Student: The target is a protein-tyrosine-phosphatase from Pseudohongiella.

Target sequence: MSPYKNILVVCQGNICRSPVAEAMLRRAMPDKQIQSAGLQAMVGHGADPTAAEIASAAGLDLSAHKARQISNELVQWADLILMMSQNQRRMLAGQMPEALGKSLLLGHWVRAQGTRANNGQDIPDPYKKSRDVFEHVHKMMDEAVQLWASKI

Starting binder: QPEFEFFYDFSDPRPLKVSRSDFVSAVREFERKNGLKLNMTDEDILEMAPPLYSAMLRRLREEQQ

Tutor: Every structure and outcome here is a model's prediction, not an experimental measurement.

Student: The first variant is D44E, in the binder's second helix. Asp44 rests against target Trp109 and forms a salt bridge with Lys151. What happens?

Tutor: Predicted affinity increases, making this the running best. Glu44 keeps both interactions, and binder Leu52 gains a backbone hydrogen bond to target Tyr4. The longer side chain may bring the same charge to the lysine more comfortably.

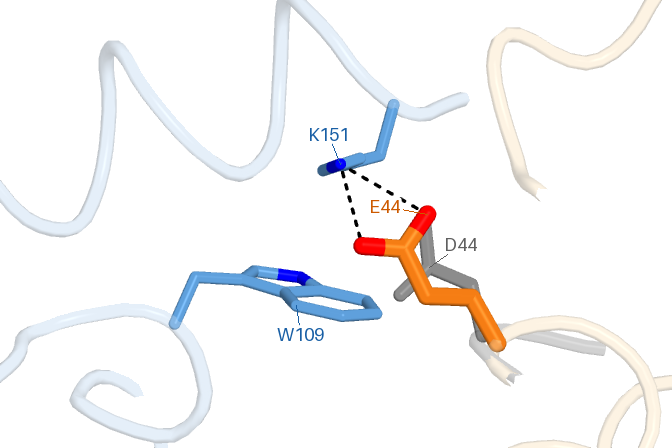
D44E beside target Trp109 and Lys151, with the old side chain gray, the new one orange and target residues blue. Dashes in these pictures mark polar contacts in a single prediction; a bond that most other predictions lack is treated as absent in the text.

Student: What about M40Y with A55H? The binder's loop residue Met40 touches target Lys151, and its helical Ala55 meets target Pro3, Tyr4 and Asp79.

Tutor: This variant is far less likely to bind, by the model, which cannot place it reliably on the target. Either ring might fit its site poorly, but the two effects cannot be separated.

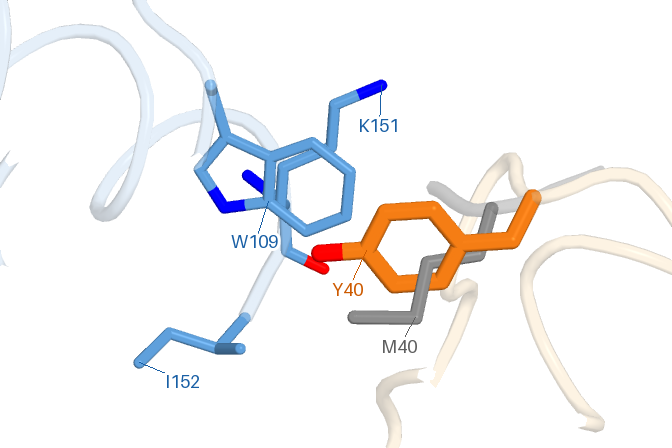
M40Y overlaid on the earlier design's pose, with target Trp109, Lys151 and Ile152.

Student: And L36F? This binder loop leucine lies against the target's Met1, Ser2 and Pro3.

Tutor: It is predicted to be beneficial and is carried forward. Phe36 has the same partners, while binder Leu38 picks up target Ile152. A broad ring plausibly covers the target's N-terminus more fully.

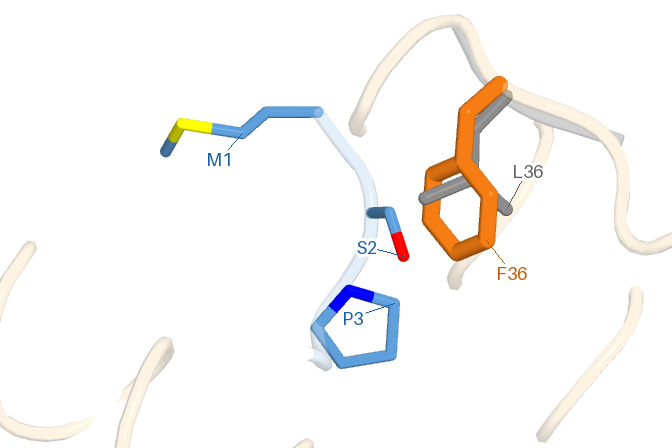
L36F with target Met1, Ser2 and Pro3.

Student: How does P50G fare? Pro50, in the binder's second helix, sits against target Gly101.

Tutor: Predicted affinity decreases, so it is dropped. Gly50 only grazes Gly101. Binder Pro51 now reaches that residue, but binder Ala55 and Met56 lose target Asp79 and Pro3, respectively. Proline's compact, rigid ring probably both supplies contact and holds this stretch in shape.

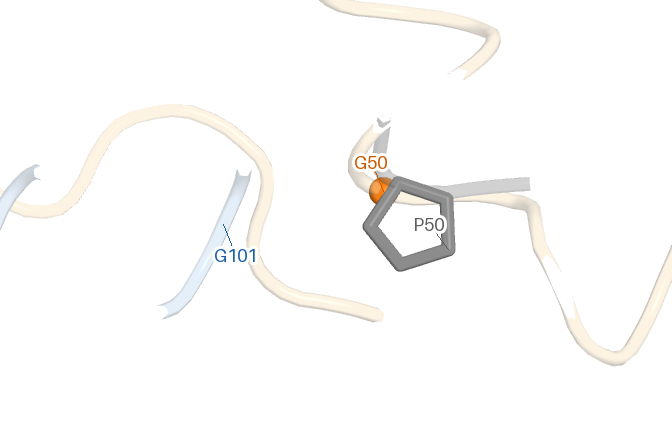
P50G with target Gly101.

Student: Take S54Y with A55I, in the same helix. Ser54 has no lasting contact with the target, while Ala55 meets its Pro3, Tyr4 and Asp79.

Tutor: The pair is predicted to improve binding and joins the running best. Tyr54 lies against target Lys102 and hydrogen-bonds to it, and Ile55 keeps alanine's partners. Binder Glu47 also gains a salt bridge with target Arg111, though a few contacts elsewhere disappear. Both larger side chains may fill spare room, but neither can be credited alone.

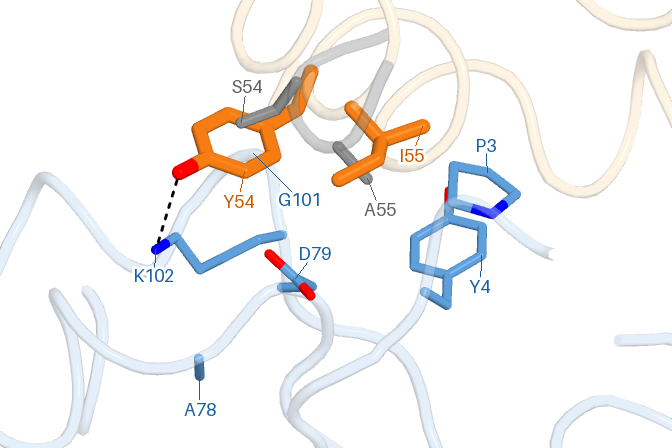
S54Y and A55I with target Pro3, Tyr4, Asp79 and Lys102.

Student: What does K37T do? Lys37 is in a binder loop and has no consistent partner on the target.

Tutor: It is predicted to be neutral, and Lys37 stays. Threonine finds no partner either, so this side chain seems to matter little.

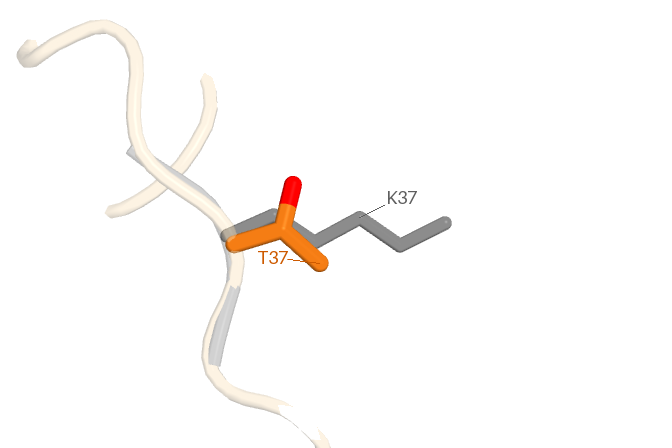
K37T, with no target residue near enough to draw.

Student: Consider M48G with L52E, in the binder's second helix. Met48 nestles among target Tyr4, Leu104, Trp109 and Trp148. Leu52 touches Tyr4 and shares a backbone hydrogen bond with it.

Tutor: The result is a far poorer predicted binder, with no trustworthy bound arrangement, and it is discarded. Glycine removes the side chain from a hydrophobic pocket, and glutamate puts charge beside it. Either could plausibly undo the interface.

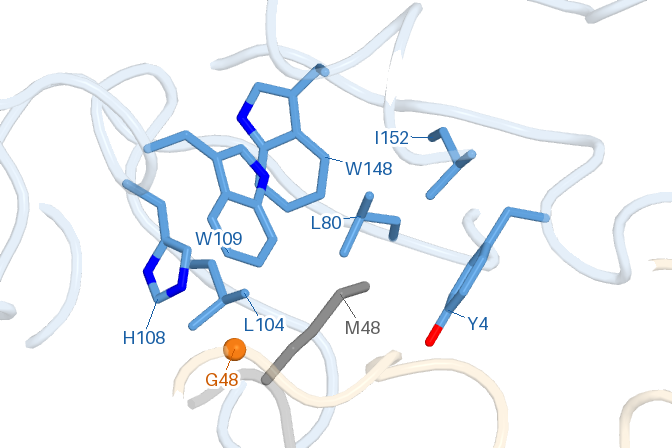
M48G overlaid on the earlier design's pose, with target Tyr4, Leu104, Trp109 and Trp148.

Student: And F7E with L16V? Phe7 is in a binder loop and Leu16 in its second strand, and neither engages the target consistently.

Tutor: Predicted affinity rises, and both are kept. Glu7 forms a salt bridge with target Arg90, while Val16 stays out of contact. Binder Phe10 gains target Gly94 and Pro97, including a backbone hydrogen bond to the latter, although binder Met40 and Arg58 each give up an interaction. The charge pair may anchor the loop, but an indirect effect of Val16 remains possible.

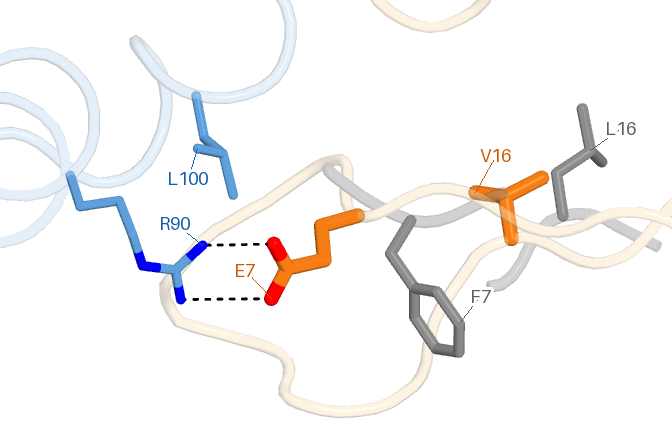
F7E and L16V, with target Arg90 and Leu100.

Student: What about Y8W with I55A? The binder's loop residue Tyr8 leans on target Gly101, and their backbones are hydrogen-bonded. Binder Ile55 touches target Pro3, Tyr4 and Asp79.

Tutor: Together they are predicted to be strongly deleterious, so neither is kept. Trp8 retains only the backbone bond, and Ala55 loses Asp79. Binder Glu7 loses its salt bridge, and Phe10 leaves target Ala93 and Gly94. Tryptophan may unseat the loop while alanine leaves a gap, and new contacts around binder residues 34 to 40 evidently do not compensate.

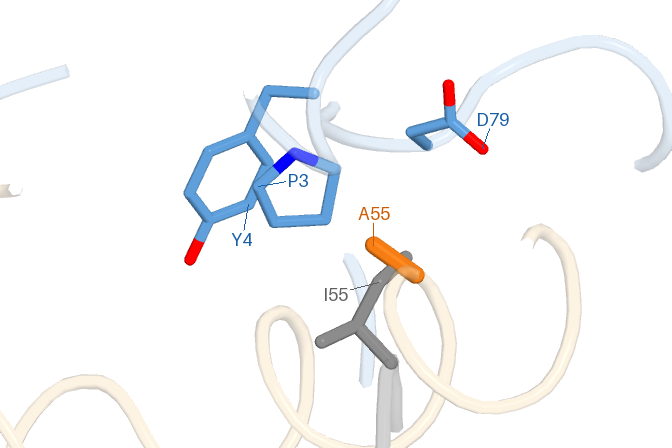
I55A with target Pro3, Tyr4 and Asp79.

Student: How about E31N, in the binder's first helix? Glu31 makes no regular contact with the target.

Tutor: It is predicted to impair binding, so Glu31 remains. Asn31 has no target partner either, and binder Lys37 and Leu38 actually gain contacts, so the interface does not explain the result. Asparagine's weaker preference for helices could contribute.

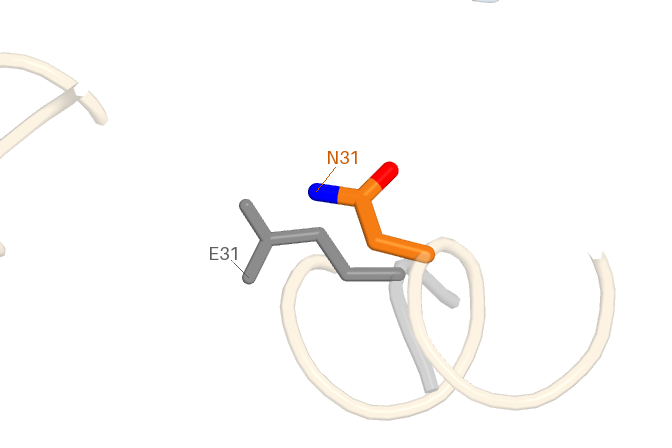
E31N, with no target residue within drawing range.

Student: K37T comes up again, now on the running best that includes Glu7 and Val16. Binder Lys37 still lacks a stable partner. What happens here?

Tutor: Predicted affinity is essentially unchanged, and the lysine is retained. Thr37 again stays clear of the target. Binder Glu7 picks up target Leu100, without evident benefit.

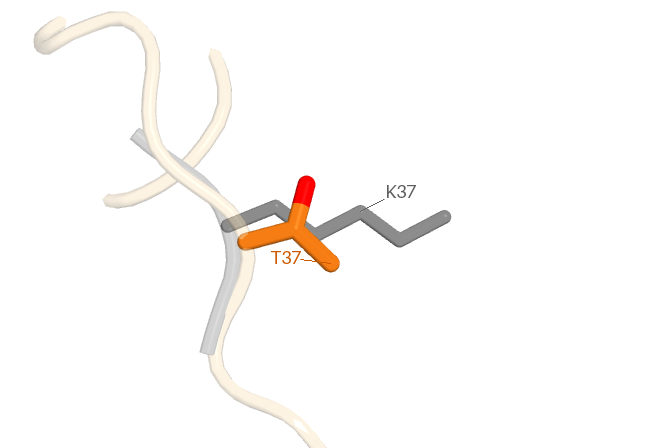
K37T, with no target residue close enough to show.

Student: Then F10Y with P51F? The binder's loop residue Phe10 covers target Ala93, Gly94, Pro97 and Leu100. Its helical Pro51 meets target Tyr4, Leu80 and Leu104, with a backbone hydrogen bond to Tyr4.

Tutor: Predicted affinity decreases sharply, and the variant is set aside. Tyr10 keeps only Ala93 and Leu100. Phe51 adds target Lys102 but loses the hydrogen bond. Binder Glu7 and Tyr8 also let go of target Arg90 and Gly101. The added hydroxyl, the bulkier residue at 51, or both may push the loop off its site.

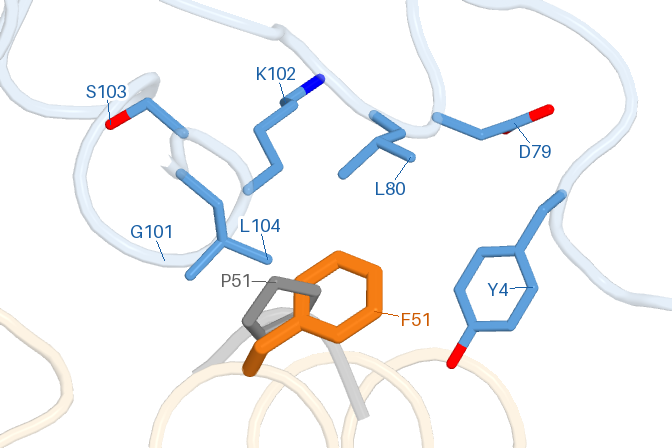
P51F with target Tyr4, Leu80, Lys102 and Leu104.

Student: What does M40Q do? Binder Met40 rests against target Lys151.

Tutor: By the model, this variant is much less likely to bind, so Met40 stays. Gln40 keeps the contact and adds a hydrogen bond to Lys151's backbone, yet binder Glu7, Tyr8 and Phe10 all lose interactions. A flexible, nonpolar side chain may be needed here to hold the binder's shape, which would also fit the earlier variant containing Tyr40.

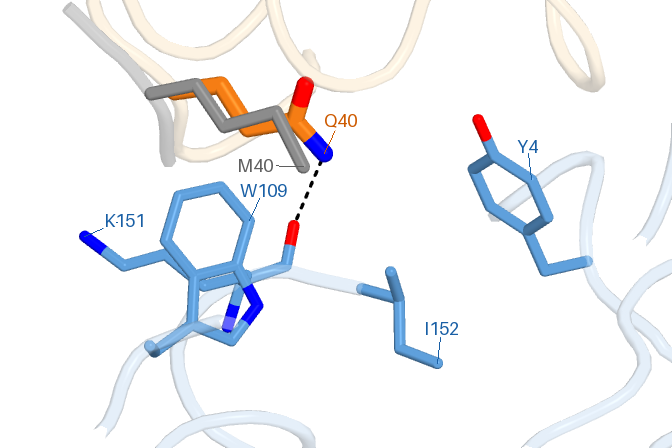
M40Q with target Tyr4, Trp109, Lys151 and Ile152.

Student: And S11V with E43L? The binder's loop residue Ser11 touches target Pro97, while Glu43, in its second helix, has no persistent partner.

Tutor: This is a poorer predicted binder and is not adopted. Val11 still touches Pro97 and Leu43 finds no partner, but binder Phe10 loses its backbone hydrogen bond to Pro97. Branched valine may distort the loop, or leucine may be unfavorable away from the interface.

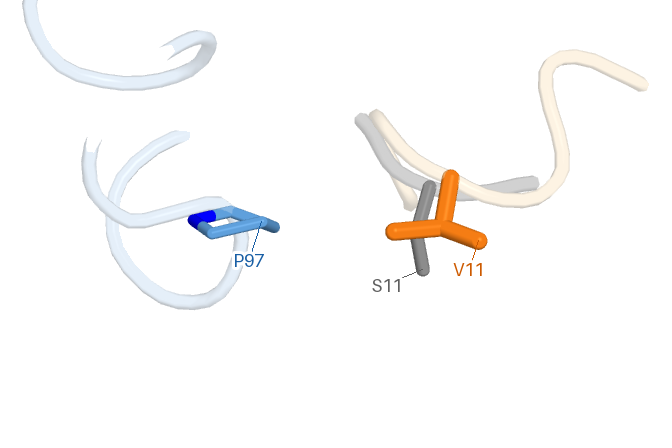
S11V with target Pro97.

Student: How do L38D and P50Q fare? The binder's loop residue Leu38 only brushes target Ser2 and Lys151, and its Pro50 sits against target Gly101.

Tutor: They are predicted to impair binding severely and are both dropped. Asp38 merely skims Lys151, forming no salt bridge. Gln50 still meets Gly101, but binder Tyr8 no longer does, and the Glu7 salt bridge disappears. Losing proline's rigidity may hurt, as with glycine, though replacing a hydrophobic leucine with a charge could also be responsible.

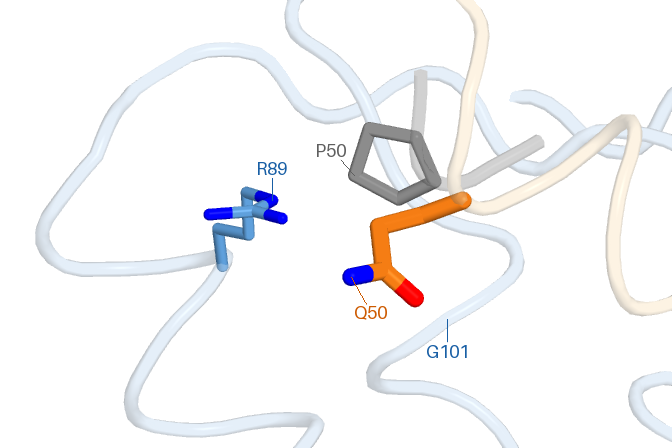
P50Q with target Arg89 and Gly101.

Student: What about N39K? This binder loop asparagine hydrogen-bonds to the backbone of target Ser150, and its own backbone bonds to that of target Lys151.

Tutor: The substitution is predicted to be neutral, leaving the running best as it is. Lys39 trades the Ser150 hydrogen bond for contact with both residues and preserves the bond between backbones. That exchange appears roughly even.

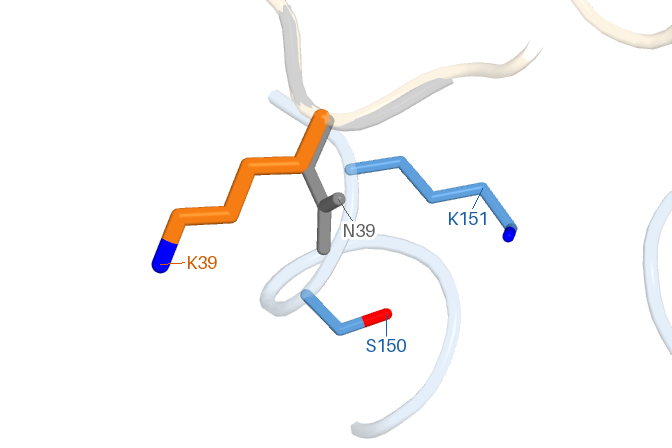
N39K with target Ser150 and Lys151.

Student: And R58K with R59Y, late in the binder's second helix? Arg58 forms a salt bridge with target Asp79, while Arg59 has no dependable contact in the running best.

Tutor: Predicted affinity increases, and both are carried forward. Lys58 preserves the salt bridge, Tyr59 settles against target Pro3, and binder Lys37 gains a backbone hydrogen bond with target Met1. Aromatic rings often stack well on proline, and removing a positive charge near target Lys5 may help, but the two substitutions are not assessed separately.

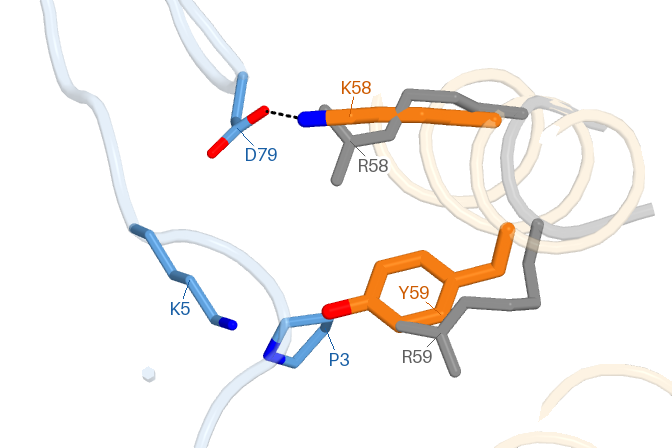
R58K and R59Y with target Pro3, Lys5 and Asp79.

Student: Which design is best overall?

Tutor: That last variant, which combines F7E, L16V, L36F, D44E, S54Y, A55I, R58K and R59Y. It is a far better predicted binder than the start, and its interface is modelled with confidence.

Final binder: QPEFEFEYDFSDPRPVKVSRSDFVSAVREFERKNGFKLNMTDEEILEMAPPLYYIMLKYLREEQQ

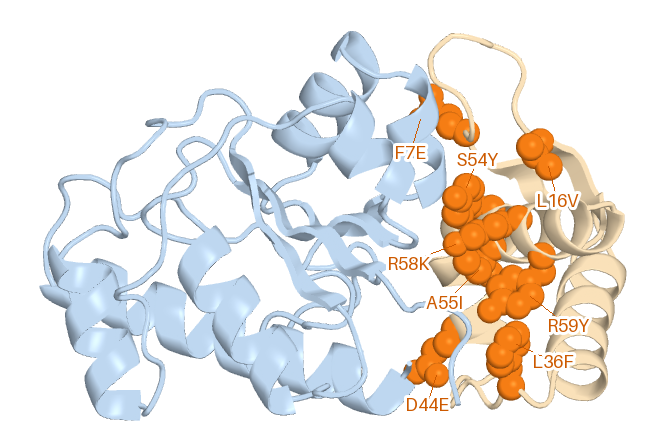
The final complex, with the target pale blue, the binder pale orange and side chains that differ from the start as orange spheres.

Student: So what does this target want from a binder?

Tutor: The predictions favor a hydrophobic center, with binder Met48, Pro51 and Leu52 around target Tyr4, and Met48 reaching Leu104, Trp109 and Trp148. Large nonpolar or aromatic side chains at binder positions 30, 36, 55 and 59 cover target Pro3, while binder Tyr54 lies along target Asp79 and Lys102. Complementary charges surround this center: binder Glu7, Glu44, Glu47 and Lys58 pair with target Arg90, Lys151, Arg111 and Asp79, respectively.

They also favor keeping binder Met40 and Pro50, along with Tyr8 and Phe10 against the target surface from Ala93 to Gly101. Binder positions 37 and 39 tolerate the substitutions tried. Avoid glycine at 50 and glutamine at 40. Evidence from paired substitutions also warns against emptying the central pocket, putting charge beside it or enlarging residues 8, 10 and 51. A new local contact is unlikely to pay if the loop carrying Glu7, Tyr8 and Phe10 loses its hold.